# A minibinder on the edge of a threonyl-tRNA synthetase editing domain

The surface this binder covers consists of an exposed β-strand, a short helix with its flanking loops, and a hydrophobic patch bordered by charged side chains. It belongs to a threonyl-tRNA synthetase editing domain-containing protein from Candidatus Marsarchaeota. Every structure and binding outcome here comes from computation rather than experiment.

Target sequence: MGLCVSLINLKTLVMHAENFSYTPIAKEIKSAEEATTETKSFGRCVVCFTAIEEEDENKQELAERFVEQIKLALKEVGENTLILYPFVHLTDKPAKPSVALRIIKTLKERVSASGVHVESAPFGWNKKFSITIFGHPLAERSFRF

Starting binder, 63 residues: GFEIEYNKRRRRYELVYVAPGKRLTITARKGKKGNVELEVLWISYVPLFIKPILEIERLARQQ

Predicted structure:
């Protein structure tokens, strides 16, 4: 057994995008964030599809580990724009919506504070997205923090 | 499960899932320079559809 490392158990799928867009379609829950149904489009960026799980609620270092790993991923592919995209379909054990939204907002705030340009897709909406994923070896990665 | 079909006219893989109150549409095709063009539309919670997304993306890379 090596050094004791606090593992953050946050399910993510990280993609290096040549372009990315999403369109909110309809609120899925009453507590959804405010958003328009207009398409939002981005050029080169890293998109982080993120599911907040029940067990993430109890992790004290979640945001710090997330920021550390996201900054490394951005540096490795030469980007400074992160799109944080709530994506509950990565898990069969999702946190309650209120908990998930709070954690997502904390992650966004901490990434922004670290000097990364971060945008987030609205929580609680059914959405359409389109992405052109680069073909290089680091363009698609799964993390479990 | 989820069935992926190849659309020859549009040169892309397609998956469509429809159930009462639920809809998932995924398309993927190979773009330029080894890129993959992926599009996902979903209505309502469909658990664990990341696996179909990853499968269709893999197929598109093999085009």
């Amino acid at each position: 057994m090596g050094l004791c490392v606090s593992l953050i158990n946050l399910k993510t799928l990280v993609m290096h995008a040549e372009n990315f867009s999403y369109t909110p379609i309809a609120k899925e829950i009453k507590s959804a964030e405010e958003a328009t149904t207009e398409t939002k489009s981005f050029g080169r960026c890293v998109v982080c599809f993120t599911a907040i799980e029940e067990e993430d609620e109890n992790k004290q270092e979640l945001a710090e580990r997330f920021v550390e790993q996201i900054k490394l991923a951005l540096k490795e592919v030469g980007e400074n724009t992160l799109i944080l995209y709530p994506f509950v379909h990565l898990t069969d054990k999702p946190a309650k919506p209120s908990v998930a939204l709070r954690i997502i907002k904390t992650l966004k705030e901490r990434v922004s504070a670290s000097g990364v340009h971060v945008e987030s897709a609205p929580f609680g909406w059914n959405k359409k997205f389109s992405i052109t994923i680069f073909g290089h070896p680091l363009a698609e990665r799964s993390f479990r923090f | 499960g989820f069935e992926i079909e190849y659309n020859k006219r549009r040169r892309r893989y397609e998956l469509v899932y429809v159930a009462p109150g639920k809809r998932l549409t995924i398309t993927a095709r190979k773009g330029k320079k080894g890129n993959v063009e992926l599009e996902v539309l979903w209505i309502s919670y469909v658990p664990l559809f990341i696996k179909p997304i990853l499968e269709i993306e893999r197929l598109a890379r093999q085009q």

The binder's fourth strand pairs with the target's exposed strand, where binder Val36, Leu38 and Val40 form backbone hydrogen bonds with target Ile133, Ile131 and Phe129, respectively. A binder loop then runs past target Val88 to Asp92. Finally, the binder's helix lies against target Leu13, Phe87, Leu90 and Ile133, and its Arg61 forms a salt bridge with target Glu140.

Each mutant is built on the running best and compared with it, beginning with the starting binder.

## The paired strand and its neighbours

After L41W, the predicted affinity for the target is lower. Binder Leu41 rests against target Lys128, as does the tryptophan, while binder Trp42 gains a contact with target Phe129. These contacts do not explain the decline, and the leucine stays.

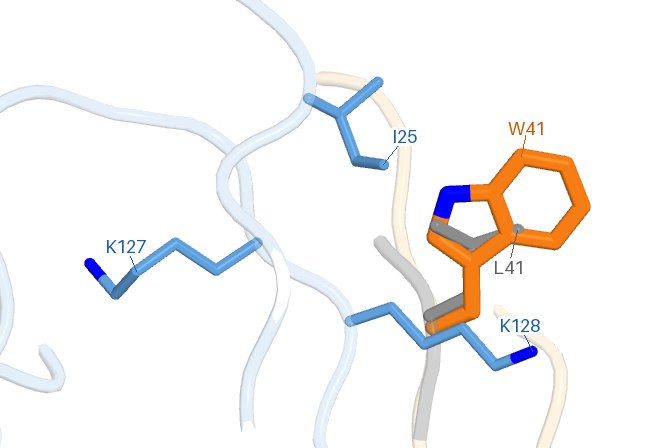
L41W near target Ile25, Lys127 and Lys128, with the old side chain in gray, the new one in orange and target residues in blue. Here and below, any dashes link polar atoms that lie close in one sampled model; the text counts only contacts that most of the models share.

With L38F/E57H, the binder is predicted to grip the target far worse. Binder Leu38 packs against target Ile131, and Glu57, on the binder's helix, touches target Ile133 close to the like charge of target Glu140. The mutant cannot be placed reliably on the target. The new rings may crowd the space where strand and helix meet, but their effects cannot be separated.

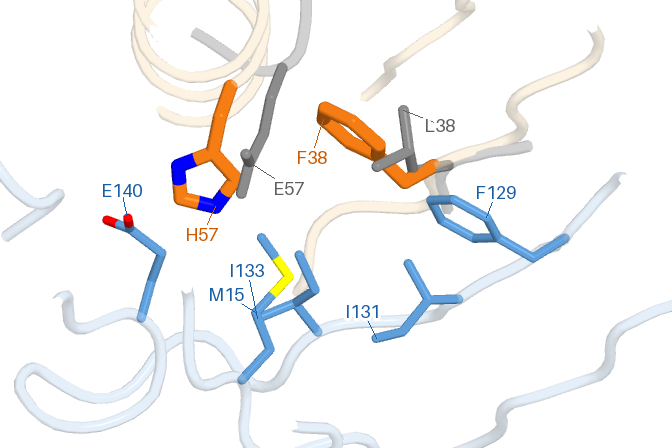
L38F/E57H with target Met15, Phe129, Ile131, Ile133 and Glu140.

Mutant N35M/V40Y is modelled as strongly affinity-lowering. Binder Asn35 hydrogen-bonds to target Glu18 and the backbone of target Gly135, while binder Val40 sits against target Phe129. No dependable complex emerges for the mutant. Methionine cannot donate the hydrogen bonds that an amide can, and tyrosine needs much more room than valine, so either could be responsible.

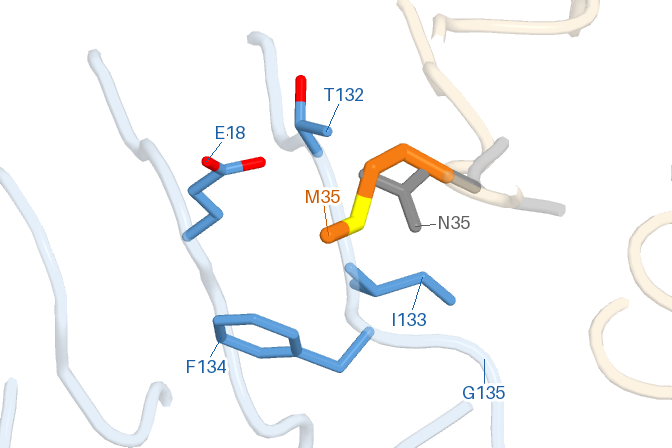
N35M beside target Glu18 and the stretch from Thr132 to Gly135.

N35D/L38I seems, in the prediction, to hurt binding badly. Binder Asp35 loses the asparagine's hydrogen bonds and puts a negative charge beside target Glu18. Binder Ile38 keeps the backbone pairing with target Ile131 but no longer packs against it, and binder Glu39 loses its contacts with target Lys128 and Ser130. Both charge repulsion and looser packing plausibly contribute.

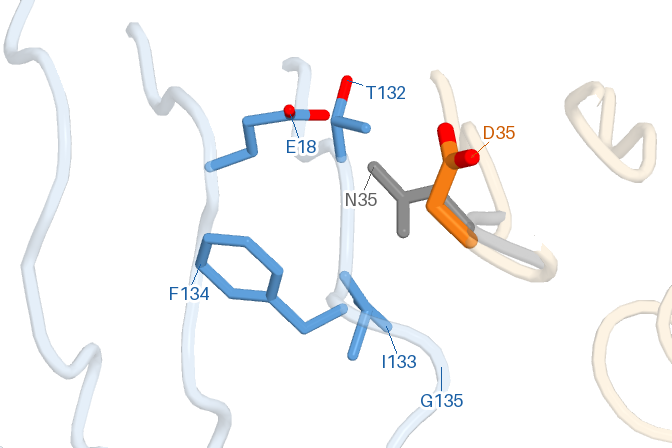
N35D among target Glu18, Thr132, Ile133, Phe134 and Gly135.

The W42T form of the binder is expected to grip the target more tightly. Binder Trp42 lies against target Glu28, His89 and Asn126, whereas the much smaller threonine keeps the His89 contact and adds a hydrogen bond to it. Elsewhere, binder Pro47 reaches target Asp92 and binder Ile50 reaches target Phe145, although binder Glu39 loses its salt bridge. A compact polar side chain appears to suit this end of the strand. W42T becomes the running best.

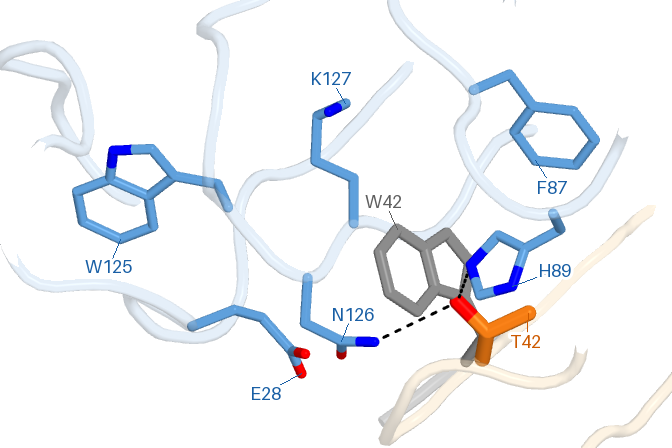
W42T with target Glu28, Phe87, His89, Trp125, Asn126 and Lys127.

Computed affinity following T42H turns out far lower. The threonine hydroxyl is gone, and the mutant has no well-defined binding position. Histidine can also form hydrogen bonds, so polarity alone seems insufficient next to target His89, and size and geometry probably matter too. Binder Thr42 is retained.

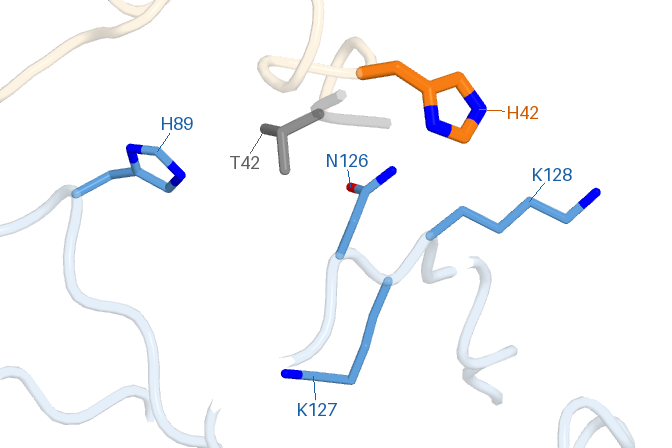
T42H beside target His89, Asn126, Lys127 and Lys128.

## Strand, loop and helix together

After L38M/I50E, the predicted affinity is much lower. Binder Met38 keeps its contacts with target Ile131 but lacks the one that Leu38 now makes with target Ile133. Binder Ile50 packs against target Leu13, Leu90 and Phe145, while the glutamate only grazes the first two. Binder Phe49 gains contacts along target Leu90 to Asp92, but binder Thr42 lets go of target His89. Lost packing and a shifted fit may explain the result, though neither substitution is tested alone.

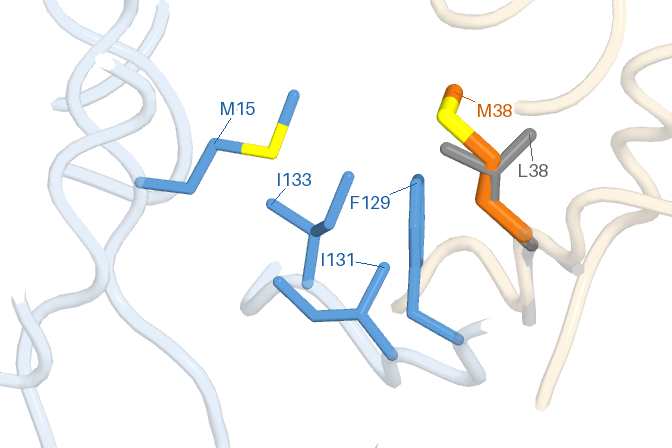
L38M against target Met15, Phe129, Ile131 and Ile133.

With V36G/L54V, the modelled grip on the target is far worse. Binder Val36 pairs through its backbone with target Ile133, and binder Leu54 makes only glancing contact with target Leu13, Glu140 and Ser142. The mutant's placement is uncertain. Glycine can make the same backbone bonds, but its flexibility may loosen the strand, and valine generally suits a helix less well than leucine.

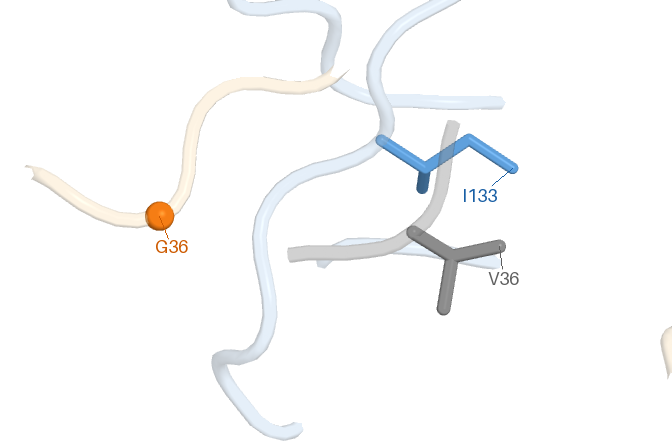
V36G near target Ile133, with the mutant laid onto the earlier design's pose.

Mutant E39I/Y45F is predicted to be sharply affinity-lowering. In the running best, binder Glu39 touches target Ser130, while binder Tyr45 lies against target Val88 and His89 and hydrogen-bonds to the backbone of target Thr91. Both substitutions remove polar groups, but without a trustworthy model of the complex it is unclear which loss matters.

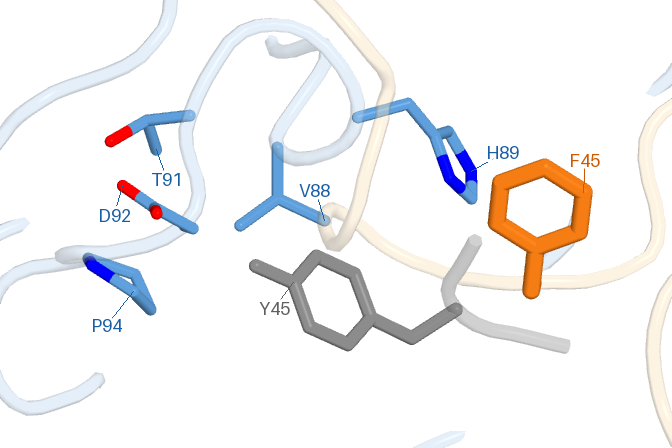
Y45F superimposed on the earlier design's pose, with target Val88, His89, Thr91, Asp92 and Pro94.

By computation, N35W/I53W seems to hurt binding severely. It removes the amide that links binder Asn35 to target Glu18 and Gly135, and enlarges binder Ile53 where it meets target Phe87. No reliable bound arrangement is found, possibly because a tryptophan is too bulky at one site or both.

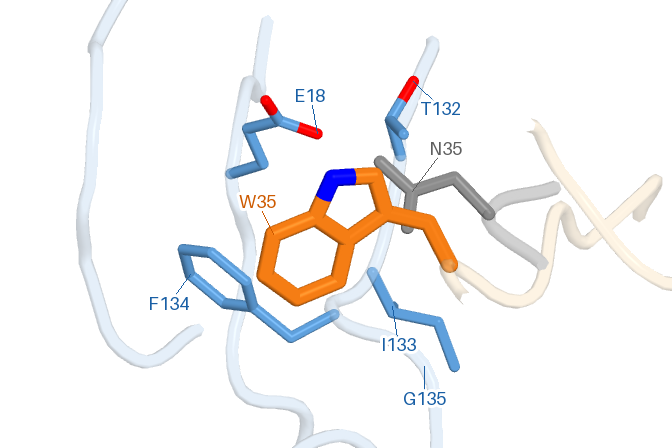
N35W with target Glu18, Thr132, Ile133, Phe134 and Gly135.

## The helix and the hydrophobic patch

The E57D form of the binder is expected to grip far less tightly. Binder Glu57 reaches target Ile133 despite the nearby negative charge of target Glu140. Aspartate is one methylene shorter, so it may keep the repulsion while giving up the packing. This remains an inference, since the mutant's contacts cannot be established.

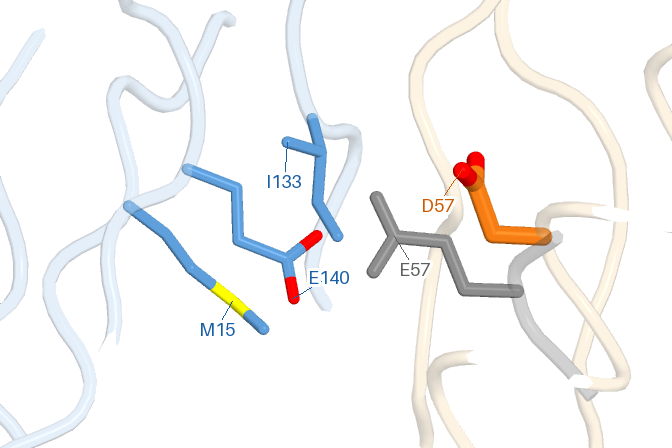
E57D overlaid on the earlier design's pose, near target Met15, Ile133 and Glu140.

Predicted affinity following I53A turns out much lower. Binder Ile53 leans on target Phe87, and the alanine mutant settles into no clear position on the target. A lone methyl group probably leaves a gap against this hydrophobic surface. The running best still carries only W42T.

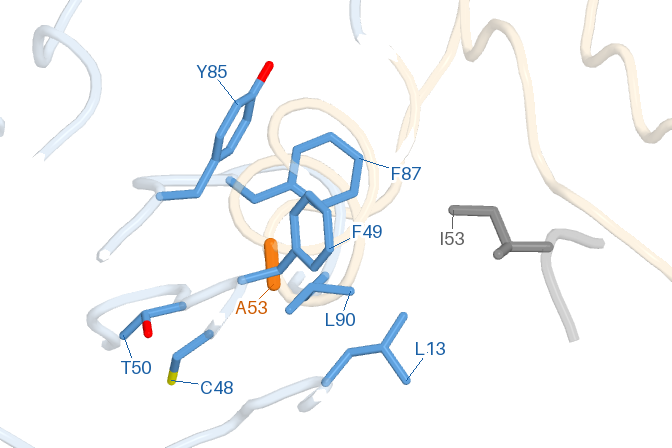
I53A laid onto the earlier design's pose, amid target residues including Leu13, Tyr85, Phe87 and Leu90.

After F49I/E57I, the computed affinity is higher. Binder Ile49 preserves the phenylalanine's packing with target Phe87 and His89, along with its backbone bond to the latter. Binder Ile57 packs against target Ile133 and Glu140 without bringing like charges together. Binder Leu38 and Ile43 gain packing too, although binder Thr42 loses its hydrogen bond to target His89. Relief of repulsion is a plausible explanation, but the credit belongs to the pair, and both substitutions join the running best.

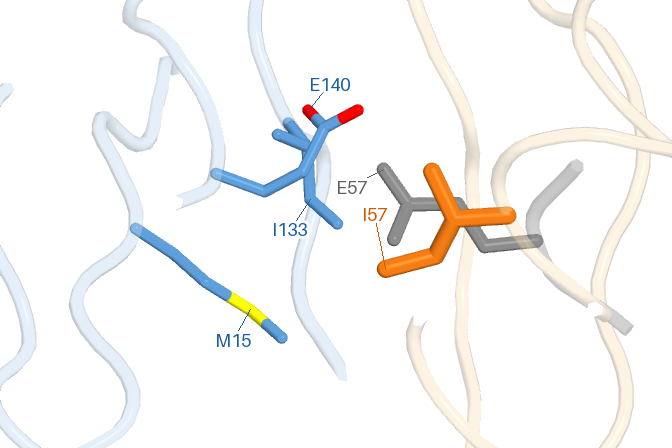
E57I beside target Met15, Ile133 and Glu140.

With I53V, the binder is predicted to grip about the same. Binder Ile53 now packs against target Leu13, and valine does likewise. A slightly smaller branched hydrophobe seems sufficient, but it brings no advantage, so isoleucine stays.

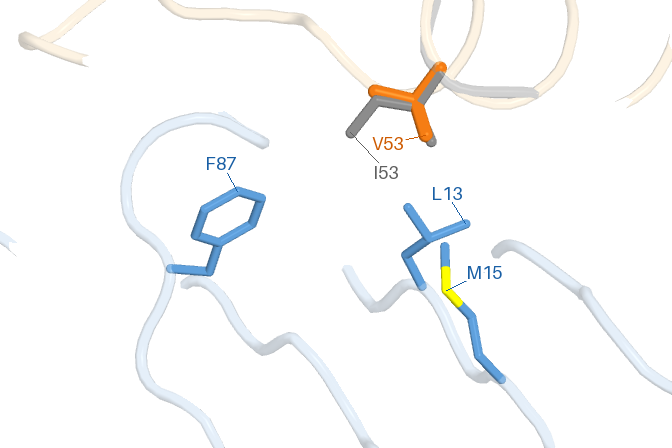
I53V with target Leu13, Met15 and Phe87.

## The loop and the first turns of the helix

Mutant Y45W is modelled as affinity-preserving. The tryptophan merely brushes target His89, giving up the tyrosine's packing with target Val88 and its hydrogen bond to target Thr91. Those contacts therefore appear dispensable in this design, which cautions against blaming the E39I/Y45F result on the missing hydroxyl. Binder Tyr45 remains.

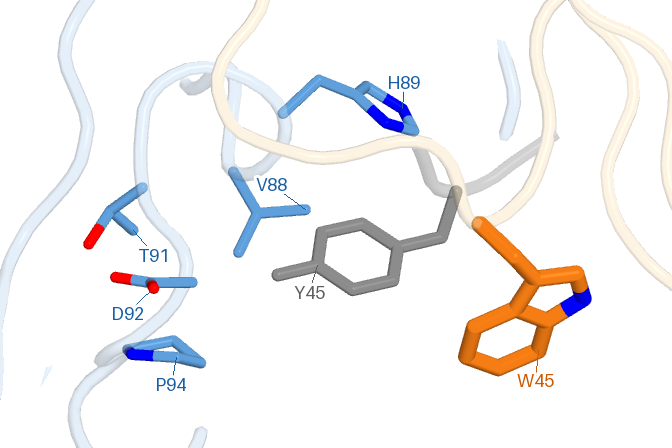
Y45W near target Val88, His89, Thr91, Asp92 and Pro94.

I53Q seems, in the model, to hurt binding greatly. It puts an amide where binder Ile53 meets target Leu13, and no convincing complex results. Burying a polar group without a partner is costly. Taken with the alanine and valine mutants, this suggests that the position needs both nonpolar character and adequate size.

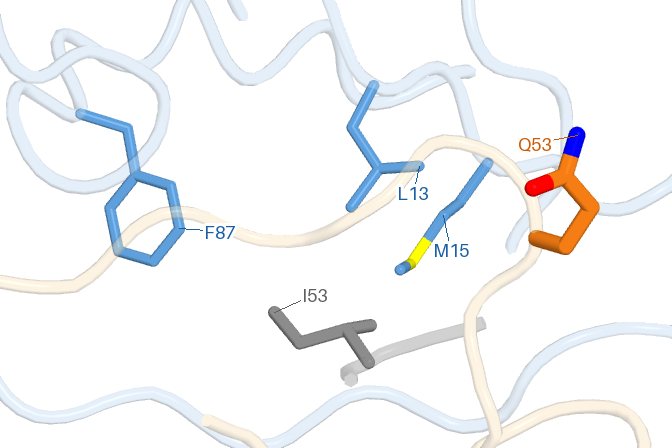
I53Q superimposed on the earlier design's pose, with target Leu13, Met15 and Phe87.

The S44G/I50E form of the binder is expected to grip more tightly. Binder Ser44 hardly engages the target, whereas Gly44 makes a backbone hydrogen bond to target Asn126. Binder Glu50 trades the isoleucine's packing with target Leu90 for a salt bridge to target Lys11 and a hydrogen bond to target Ser142. Binder Glu39 regains its bonds to target Lys128 and Ser130, while binder Ile43 loses some packing and its own bond to target Asn126.

I50E also appears in the much poorer L38M/I50E mutant, where the glutamate finds neither polar partner. Glycine's flexibility may help it reach them here, but the designs also differ at binder positions 38, 49 and 57, so the cause is not isolated. S44G/I50E is carried forward.

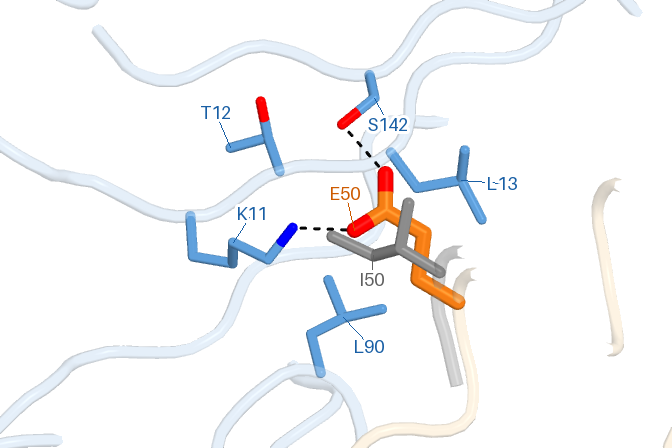
I50E among target Lys11, Thr12, Leu13, Leu90 and Ser142.

Computed affinity following K30L/L48N turns out essentially unchanged. Binder position 30, on the third strand, makes no lasting contact with the target in either form. Binder Asn48 keeps the backbone bond to target His89 and exchanges the leucine's packing with target Thr91 for hydrogen bonds to target Asp92. The gains and losses may offset each other, and neither substitution is kept.

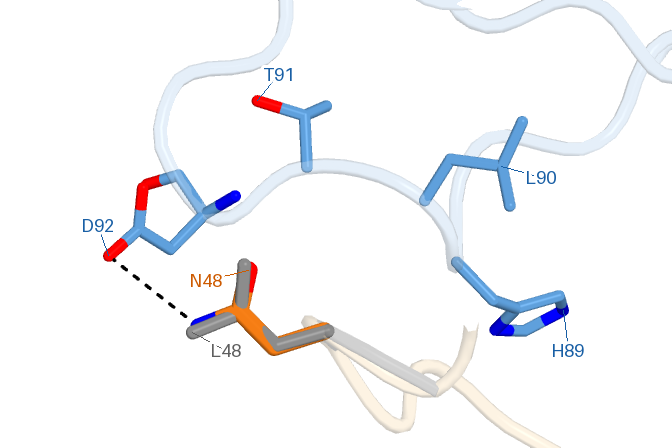
L48N beside target His89, Leu90, Thr91 and Asp92.

## The whole interface

The best design overall carries W42T/S44G/F49I/I50E/E57I. It is predicted to bind far better than the starting binder, and its interface is modelled with confidence.

Final sequence: GFEIEYNKRRRRYELVYVAPGKRLTITARKGKKGNVELEVLTIGYVPLIEKPILEIIRLARQQ

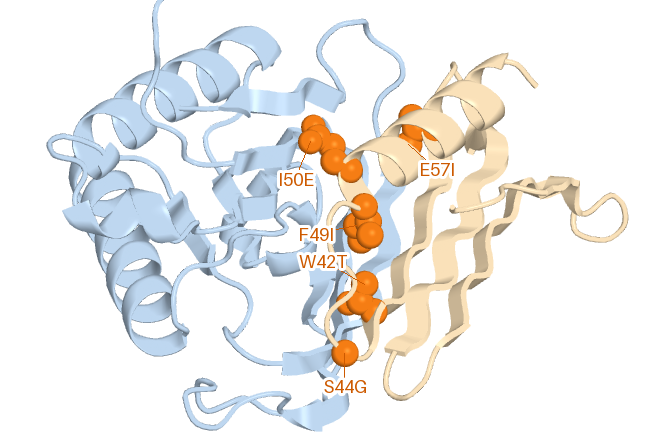
The final complex, with the target in pale blue, the binder in pale orange and the side chains that differ from the start as orange spheres.

Along the target's exposed strand, the predictions favor backbone pairing through binder Val36, Leu38, Val40 and Thr42. They favor an amide at binder position 35, facing target Glu18, a leucine at 38 to pack against target Met15, Phe129, Ile131 and Ile133, and a compact threonine at 42 beside target His89. The support for positions 35 to 40 is less direct, since it comes from double mutants.

In the binder's loop, the backbone holds target Asn126 and His89, with glycine at position 44, while the side chains at 45 and 48 appear to allow some variation. On the binder's helix, the predictions favor branched hydrophobes at 49, 53 and 57, with complementary charges at the rim of the patch: Arg61 toward target Glu140 and, where the surrounding sequence lets it reach, Glu50 toward target Lys11.

They disfavor aromatic rings at binder positions 41 and 42, alanine or glutamine at 53, and aspartate at 57. More tentatively, they argue against a negative charge facing target Glu18, glycine within the binder's paired strand, and bulky replacements at binder positions 35, 38, 40 and 53.